The target is a putative restriction endonuclease domain-containing protein from Cyanobacteriota.

Target sequence: MVQALTKLVTFDEFIAWYPENSEHRYELHNGVIVEMPIAPGKHSDLGGFLVGEFHFEIRRLHLPWSIPKECVLKGDRTESGYEPDVIVLDRQQVINEPRWAAESVITMGSSVRLAVEVVSTNWQTDYLTKLRDYE

Starting nanobody, numbered sequentially along the chain: QVQLQESGGGLEQPGGSLRLSCATSGVSSYILFLGWYRQAPGKQRELVATFFSSGSTIYADFVEGRFTISRDNAKNTVYLQMNGLRPEDTAVYYCHALRLDVKDNGIYGYWGQGTQVTVSS

Folding the sequences together gives this model.
């Protein structure tokens, strides 16, 4: 019995496919494109608040960091790409990112200082910078 | 380095109160977040309440005004006053800190070991 396989998408195909004027956010999960739910206003307001709190520290301490509006994190092991609700990048590391300028793609954990996902009615912090310390 | 030790958990009846404490050691002046998360069995860890370095606070929607986060800098302790407890508040409560170290340009996350809160039905 032959079982039909779901057509899988590479990361490069996902980025090429991603609509330029999309009203929706998408992620790539092990070769499957996933449409992310539209965030409720409370989640969007929380994201904006977090950006403000992080910018306060960045300016106060003169940190060479940025908080881009859009960014896709490329997964290491699989055909995966993620779009955190808030991401803080290290400008000094981003200059080494081969796909940043043209595609807003981050491939190295060392470029990311902090990533935050707002999940359901709550949020949690992703500490990608810990992975950088071990690479 | 920062160390976090929770205490004050226990068994309570619905409508009861508990006060959780988190003893902190280390440099608190560069803490980006300092607060409380919880995790019920089979669920993801979720934010309960936190301080930001600015002095601002955030509470999860489910708190509904029942919990209050506070801090005593003289004792290096952060508290979670939990009133109006409900069975759905049953979880392990974790103290969490995110520290920025400007000397090595690093961000470091810290979790306590957790304290169990059980609210009987």
């Amino acid at each position: 019995m032959v079982q039909a396989l779901t057509k899988l998408v590479t990361f490069d195909e996902f980025i090429a496919w991603y609509p330029e004027n999309s009203e929706h956010r998408y992620e790539l999960h092990n070769g499957v494109i996933v449409e992310m739910p539209i965030a409720p206003g409370k989640h969007s307001d929380l994201g904006g608040f977090l950006v403000g709190e992080f910018h306060f520290e960045i300016r106060r301490l003169h940190l060479p960091w940025s908080i881009p509006k859009e960014c896709v994190l490329k997964g290491d092991r699989t055909e995966s790409g993620y779009e955190p609700d808030v991401i803080v990048l290290d400008r000094q590391q981003v200059i080494n990112e081969p796909r940043w300028a043209a595609e807003s793609v981050i491939t190295m954990g060392s470029s990311v200082r902090l990533a935050v996902e707002v999940v359901s009615t709550n949020w949690q912090t992703d500490y990608l910078t810990k992975l950088r310390d071990y690479e | 380095q920062v160390q976090l030790q929770e205490s004050g958990g226990g068994l309570e009846q619905p409508g009861g109160s508990l006060r959780l404490s988190c003893a902190t050691s280390g440099v608190s002046s560069y803490i980006l977040f300092l607060g409380w998360y919880r995790q019920a069995p089979g669920k993801q860890r979720e934010l309960v309440a936190t301080f930001f370095s600015s002095g601002s606070t955030i509470y999860a929607d489910f708190v509904e005004g029942r919990f209050t986060i506070s801090r005593d800098n003289a004792k290096n302790t952060v508290y979670l006053q939990m009133n109006g407890l409900r069975p759905e508040d049953t979880a392990v409560y974790y103290c969490h800190a995110l520290r920025l170290d400007v000397k090595d340009n690093g961000i470091y996350g810290y979790w306590g070991q957790g304290t169990q809160v059980t609210v009987s039905s």

All structures and binding outcomes here are computed predictions, not measurements.

The first candidate combines p.Phe33Met, p.Phe52Leu and p.Tyr108Asn, and is predicted to bind far worse than the starting nanobody, which remains the reference. Originally, Phe33 in CDR1 rests on target Trp123, Phe52 in CDR2 lies against target Phe49, Leu50, Glu53 and Trp123, and Tyr108 has no lasting contact. The candidate has no reliable pose, perhaps because it gives up aromatic packing.

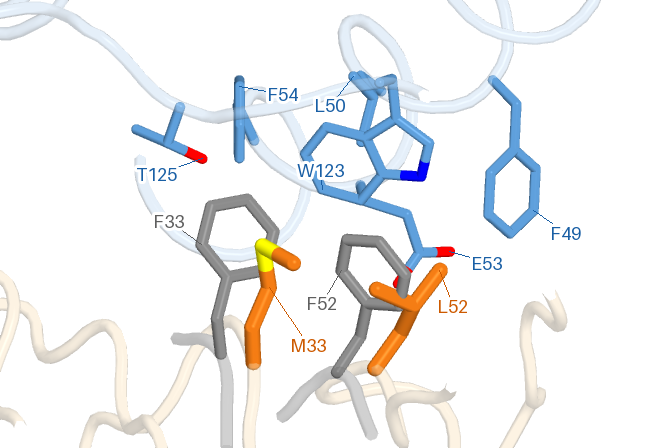
Binder edits p.Phe52Leu and p.Phe33Met near target Phe49, Leu50 and Trp123, with old side chains gray, new ones orange and target residues blue. Each close-up shows one of several predicted models, with close polar atoms joined by dashes; only those that persist from model to model count as bonds in the text.

With p.Leu32Ile, p.Ser53Gly and p.Ile107Leu, the design comes out ahead in the prediction and becomes the reference. Ile32 keeps target Glu57 and adds Phe54. In CDR3, Leu107 stays on target Trp65 and trades Arg113 for Leu114. Better hydrophobic fit may outweigh the loss of Ser53's hydrogen bond to target Glu57.

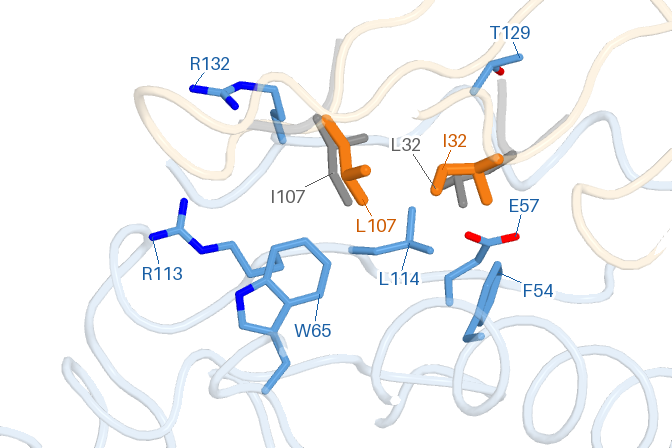
Edits p.Ile107Leu and p.Leu32Ile with target Phe54, Glu57, Trp65 and Leu114.

The calculation strongly disfavors the combination of p.Phe33Ser, p.Phe52Tyr and p.Ser54Asn. Phe33 has no stable contact in this reference, but Phe52 sits in a largely nonpolar patch and Ser54 hydrogen-bonds to target Glu53. A buried tyrosine hydroxyl or a longer asparagine might disturb this fit, though no dependable pose emerges to show it.

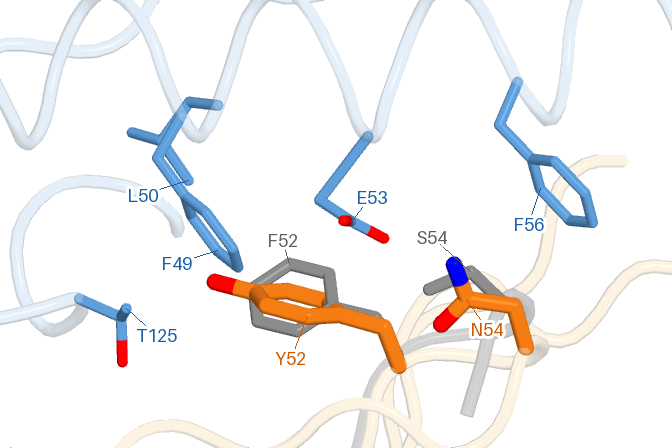
Edits p.Phe52Tyr and p.Ser54Asn, overlaid on the earlier pose, near target Phe49, Leu50 and Glu53.

Pairing p.Leu100Arg with p.Gly106Asp is predicted to destabilize the complex. Asp106 gains a salt bridge to target Arg113, but Arg100 keeps only target Leu63 and Trp65, losing Leu61. The pose moves, and binder Asn105 leaves Trp65. The new ion pair apparently cannot offset a charge in this hydrophobic patch.

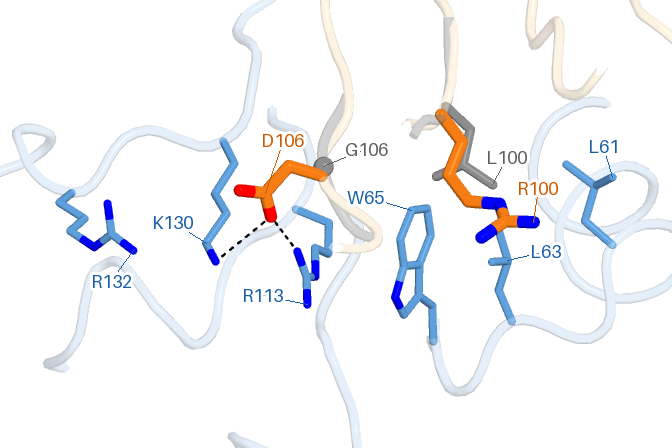
Edits p.Leu100Arg and p.Gly106Asp with target Leu61, Leu63, Trp65 and Arg113.

A candidate carrying p.Phe33Ile and p.Ser56Leu is far inferior by the score. Ser56 touches target Phe49 and hydrogen-bonds to Glu53, a bond that leucine's side chain cannot make. The candidate cannot be placed with confidence, so the cause is uncertain.

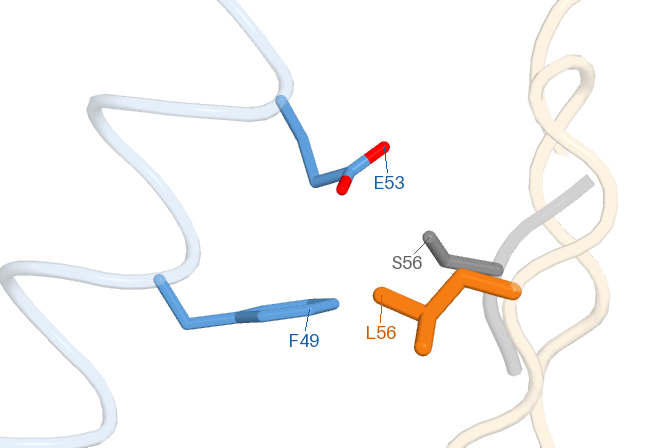
Edit p.Ser56Leu, overlaid on the earlier pose, beside target Phe49 and Glu53.

Together, p.Tyr30Trp, p.Leu107Trp and p.Tyr108Met come out far behind in the prediction. Trp30 keeps target Leu61, Trp107 adds target Phe54 to Trp65 and Leu114, and position 108 stays unengaged. Binder Asn105 loses Trp65, but the contacts hardly explain so large a drop.

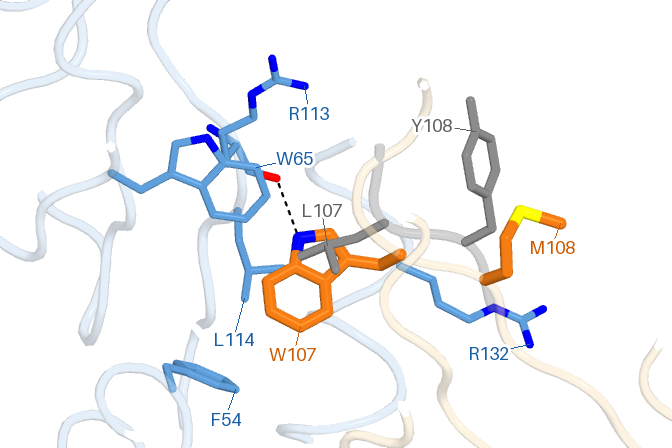
Edits p.Leu107Trp and p.Tyr108Met near target Phe54, Trp65 and Leu114.

Introducing p.Asn105Asp and p.Leu107Ile gives a candidate predicted to bind worse. Asp105 retains the backbone hydrogen bond to target Arg113 but leaves Trp65, possibly because a carboxylate prefers water. Ile107 adds Arg113 to its contacts, while binder Ile32 loses target Glu57.

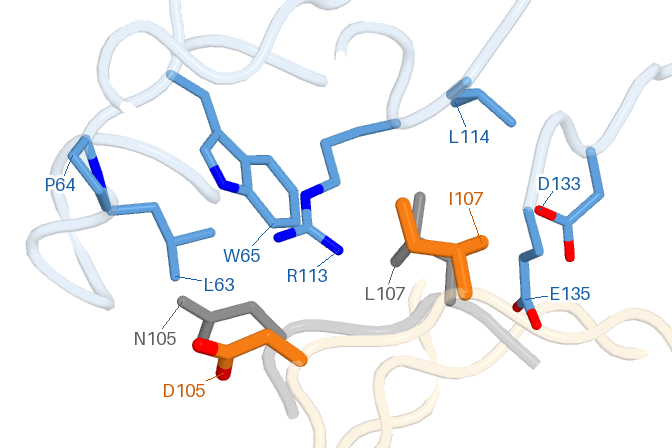
Edits p.Leu107Ile and p.Asn105Asp with target Trp65, Arg113 and Leu114.

The CDR1 edits p.Tyr30Val and p.Phe33Ile are favored by the calculation, and both enter the reference. The smaller Val30 still reaches target Leu61, and Ile33 finds target Tyr127 where phenylalanine had no steady partner. The pose shifts, parting Ile32 from target Phe54 and Asn105 from target Trp65. Compact side chains may seat the loop better. Since Ile33 is tolerated here, p.Ser56Leu is the likelier cause of their earlier joint setback.

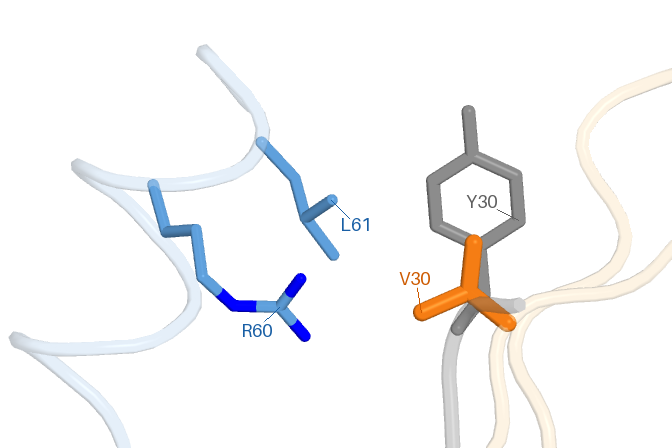
Edit p.Tyr30Val beside target Arg60 and Leu61.

Adding p.Ile58Leu, p.Val102Arg and p.Gly109Asn is predicted to stabilize the complex, making this the new reference. Leu58 keeps target Leu46 and exchanges Phe49 for Trp123. Unlike valine, Arg102 reaches target Leu61, lying against it and hydrogen-bonding to its backbone. Asn109 only grazes target Thr125, so the other two edits seem likelier sources of the gain.

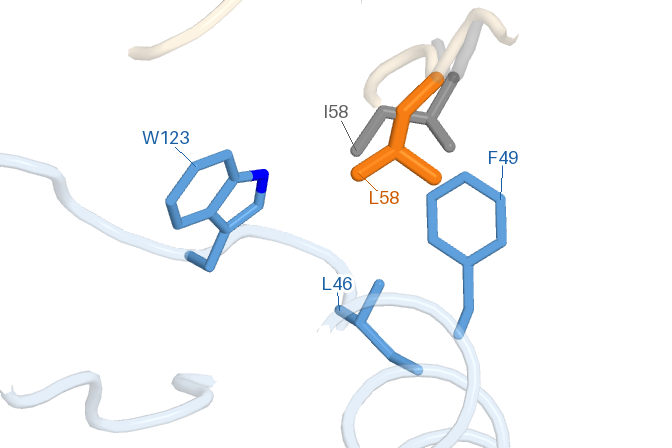
Edit p.Ile58Leu among target Leu46, Phe49 and Trp123.

The candidate with p.Ser54Lys, p.Ser56Met and p.Arg102Tyr is predicted to bind much worse. It replaces both serines that hydrogen-bond to target Glu53, along with the arginine that bonds to Leu61. Lysine could in principle pair with glutamate, but no trustworthy pose forms, and the long side chains may not fit.

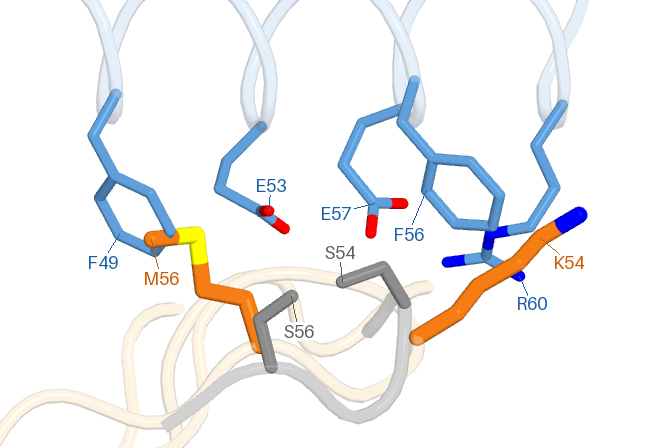
Edits p.Ser54Lys and p.Ser56Met, overlaid on the earlier pose, near target Phe49, Glu53 and Phe56.

Combining p.Phe52Ala, p.Gly53Tyr and p.Arg102Tyr is heavily disfavored by the calculation. Ala52 loses target Leu50 and Trp123, Tyr53 merely brushes target Glu53, and Tyr102 touches target Leu61 without the hydrogen bond. In the shifted pose, binder Leu58 moves from Trp123 to Phe49, and Leu100 loses target Leu63. Removing the phenyl ring probably leaves a costly gap.

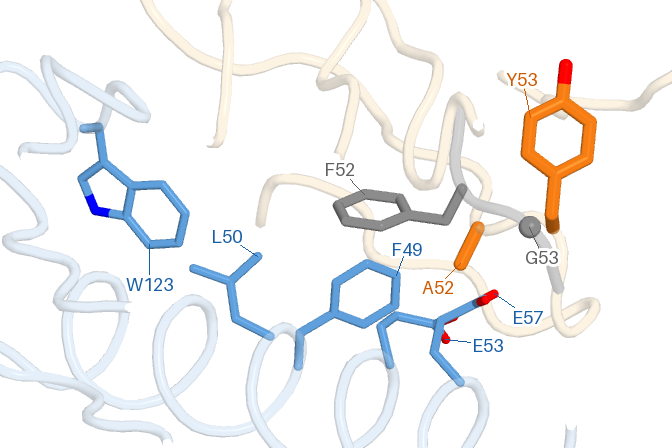
Edits p.Phe52Ala and p.Gly53Tyr with target Phe49, Leu50, Glu53 and Trp123.

With p.Ser29Ile, p.Phe52Leu and p.Leu58Phe, the candidate is inferior by the score. Position 29 stays out of contact. Phe58 adds target Asn122, binder Leu47 gains a backbone hydrogen bond to that residue, and binder Thr50 meets target Trp123. Leu52, however, falls short of target Leu50, which may matter more than these gains.

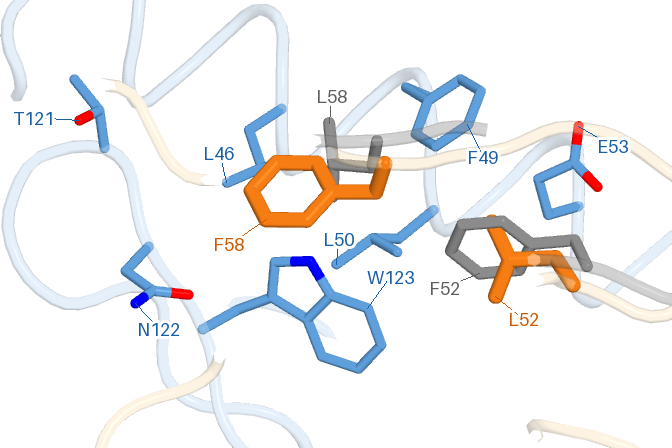
Edits p.Phe52Leu and p.Leu58Phe with target Leu46, Leu50, Asn122 and Trp123.

The edits p.Gly53Asp, p.Ser56Thr and p.Leu107Ile leave the design behind in the prediction. Thr56 and Ile107 preserve their predecessors' contacts, and binder Leu98 gains target Leu114. Asp53 forms a salt bridge with target Arg60 but also presses against the like-charged Glu57. That repulsion, and the loss of Arg102's hydrogen bond, could account for the decline.

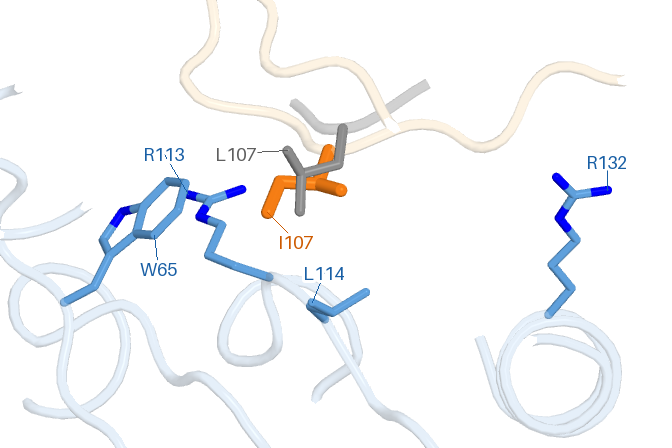
Edit p.Leu107Ile near target Trp65, Arg113 and Leu114.

Applying p.Gly53Val, p.Ser56Asn and p.Arg102Asn is predicted to destabilize the complex greatly. Val53 contacts target Phe56 and Glu57 more fully than glycine, and Asn56 keeps the hydrogen bond to target Glu53. The shorter Asn102 loses target Leu61 altogether. This is the clearest loss, although strain in CDR2 could contribute.

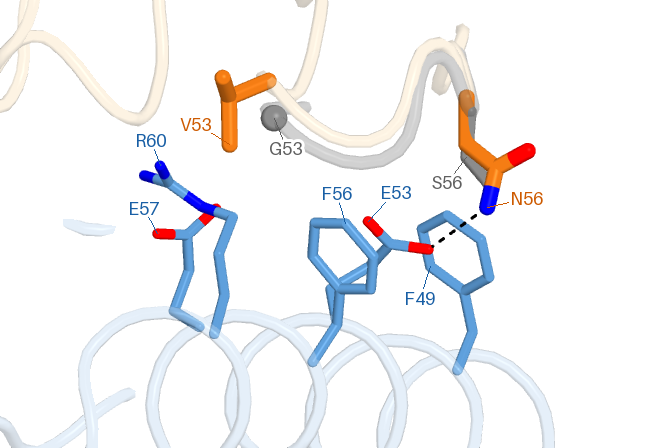
Edits p.Ser56Asn and p.Gly53Val with target Glu53, Phe56 and Glu57.

A candidate bearing p.Ile33Trp, p.Thr57Phe and p.Gly106Gln is predicted to bind worse. Ile33 rests on target Trp123 in the current reference, whereas Trp33 meets target Phe54, as binder Ile32 now does too. Phe57 and Gln106 lose even their predecessors' faint contacts. The bulky indole may drive the accompanying pose change, which breaks Asn105's backbone bond to target Arg113.

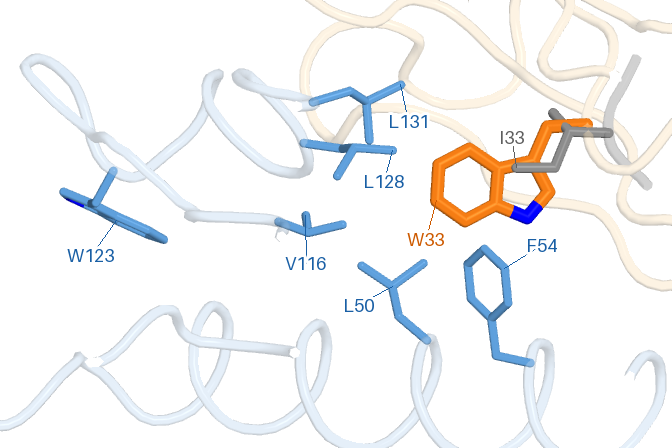
Edit p.Ile33Trp among target Leu50, Phe54 and Trp123.

The pair p.Thr50Val and p.Leu107Gln is markedly inferior by the score. Val50 loses a slight touch on target Trp123, and Gln107 leaves target Trp65 and Leu114. As the binder moves, Ile33 gains target Phe54, but Leu100 loses target Leu63 and the hydrogen bonds from Arg102 and Asn105 disappear. This suggests that Leu107 anchors CDR3.

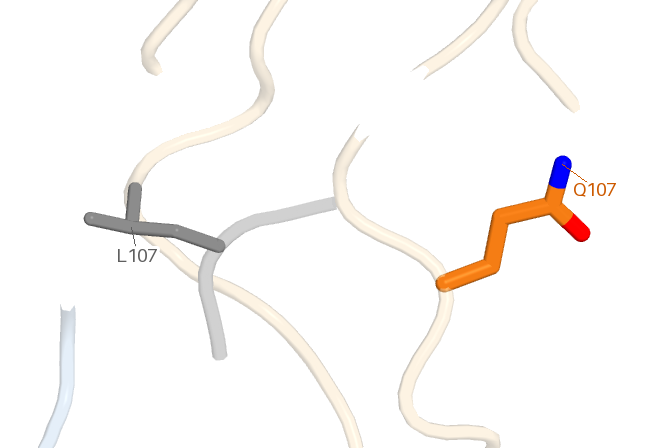
Edit p.Leu107Gln, with the old binder overlaid on the new pose and no target residue close enough to draw.

Making p.Thr50Glu, p.Leu107Lys and p.Asn109Gly puts the candidate far behind in the prediction. None of the new residues holds a contact, the pose shifts, and Arg102 and Asn105 again lose their hydrogen bonds. Charges probably suit neither target Trp123, near position 50, nor the nonpolar surface that Leu107 covers.

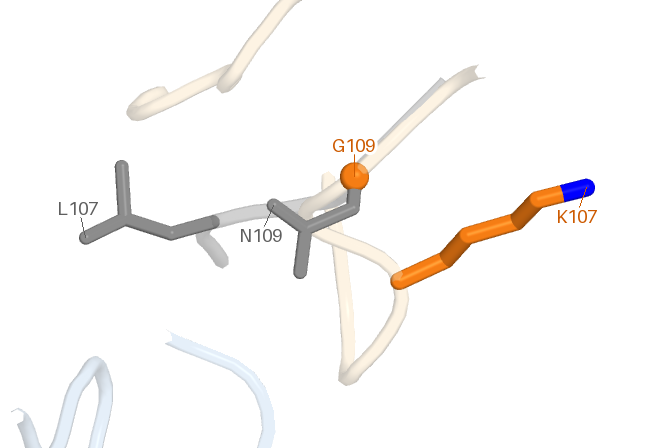
Edits p.Leu107Lys and p.Asn109Gly, with the old binder overlaid on the new pose and no target residue within drawing range.

The best design carries p.Tyr30Val, p.Leu32Ile, p.Phe33Ile, p.Ser53Gly, p.Ile58Leu, p.Val102Arg, p.Ile107Leu and p.Gly109Asn. It is predicted to bind far better than the start, with moderate confidence in the modelled interface.

Its sequence: QVQLQESGGGLEQPGGSLRLSCATSGVSSVIIILGWYRQAPGKQRELVATFFGSGSTLYADFVEGRFTISRDNAKNTVYLQMNGLRPEDTAVYYCHALRLDRKDNGLYNYWGQGTQVTVSS

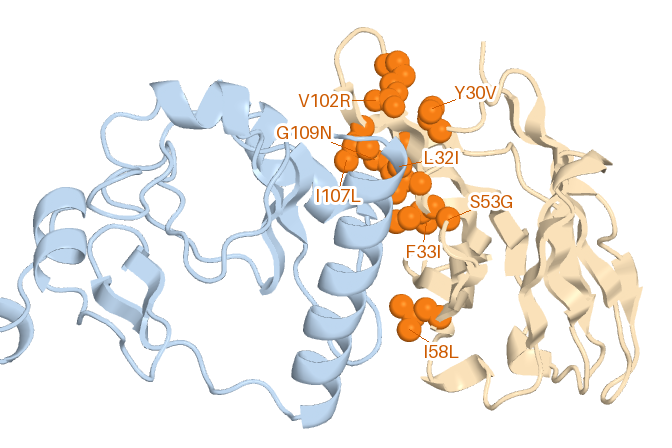
The whole final complex, with the target pale blue, the binder pale orange and changed side chains as orange spheres.

Every candidate changes several residues, so preferences at single positions are inferences. The predictions favor a well-fitted hydrophobic surface: Phe52 against target Phe49, Leu50 and Trp123, Leu58 against Leu46 and Trp123, and Leu100 and Leu107 around target Trp65. In CDR1 they favor compact, branched side chains at 30, 32 and 33, facing target Leu61, Glu57 and Trp123 respectively.

The favored polar contacts are small serines at 54 and 56 bonding to target Glu53, a long Arg102 reaching the backbone of target Leu61, and Asn105 making a backbone bond to target Arg113. The unedited framework Asp61 also pairs with target Lys42 and hydrogen-bonds to Thr121. The predictions argue against replacing Phe52, enlarging Gly53 or those serines, putting tryptophan at 33 or 107, and placing a charge at 100 or a polar side chain at 107.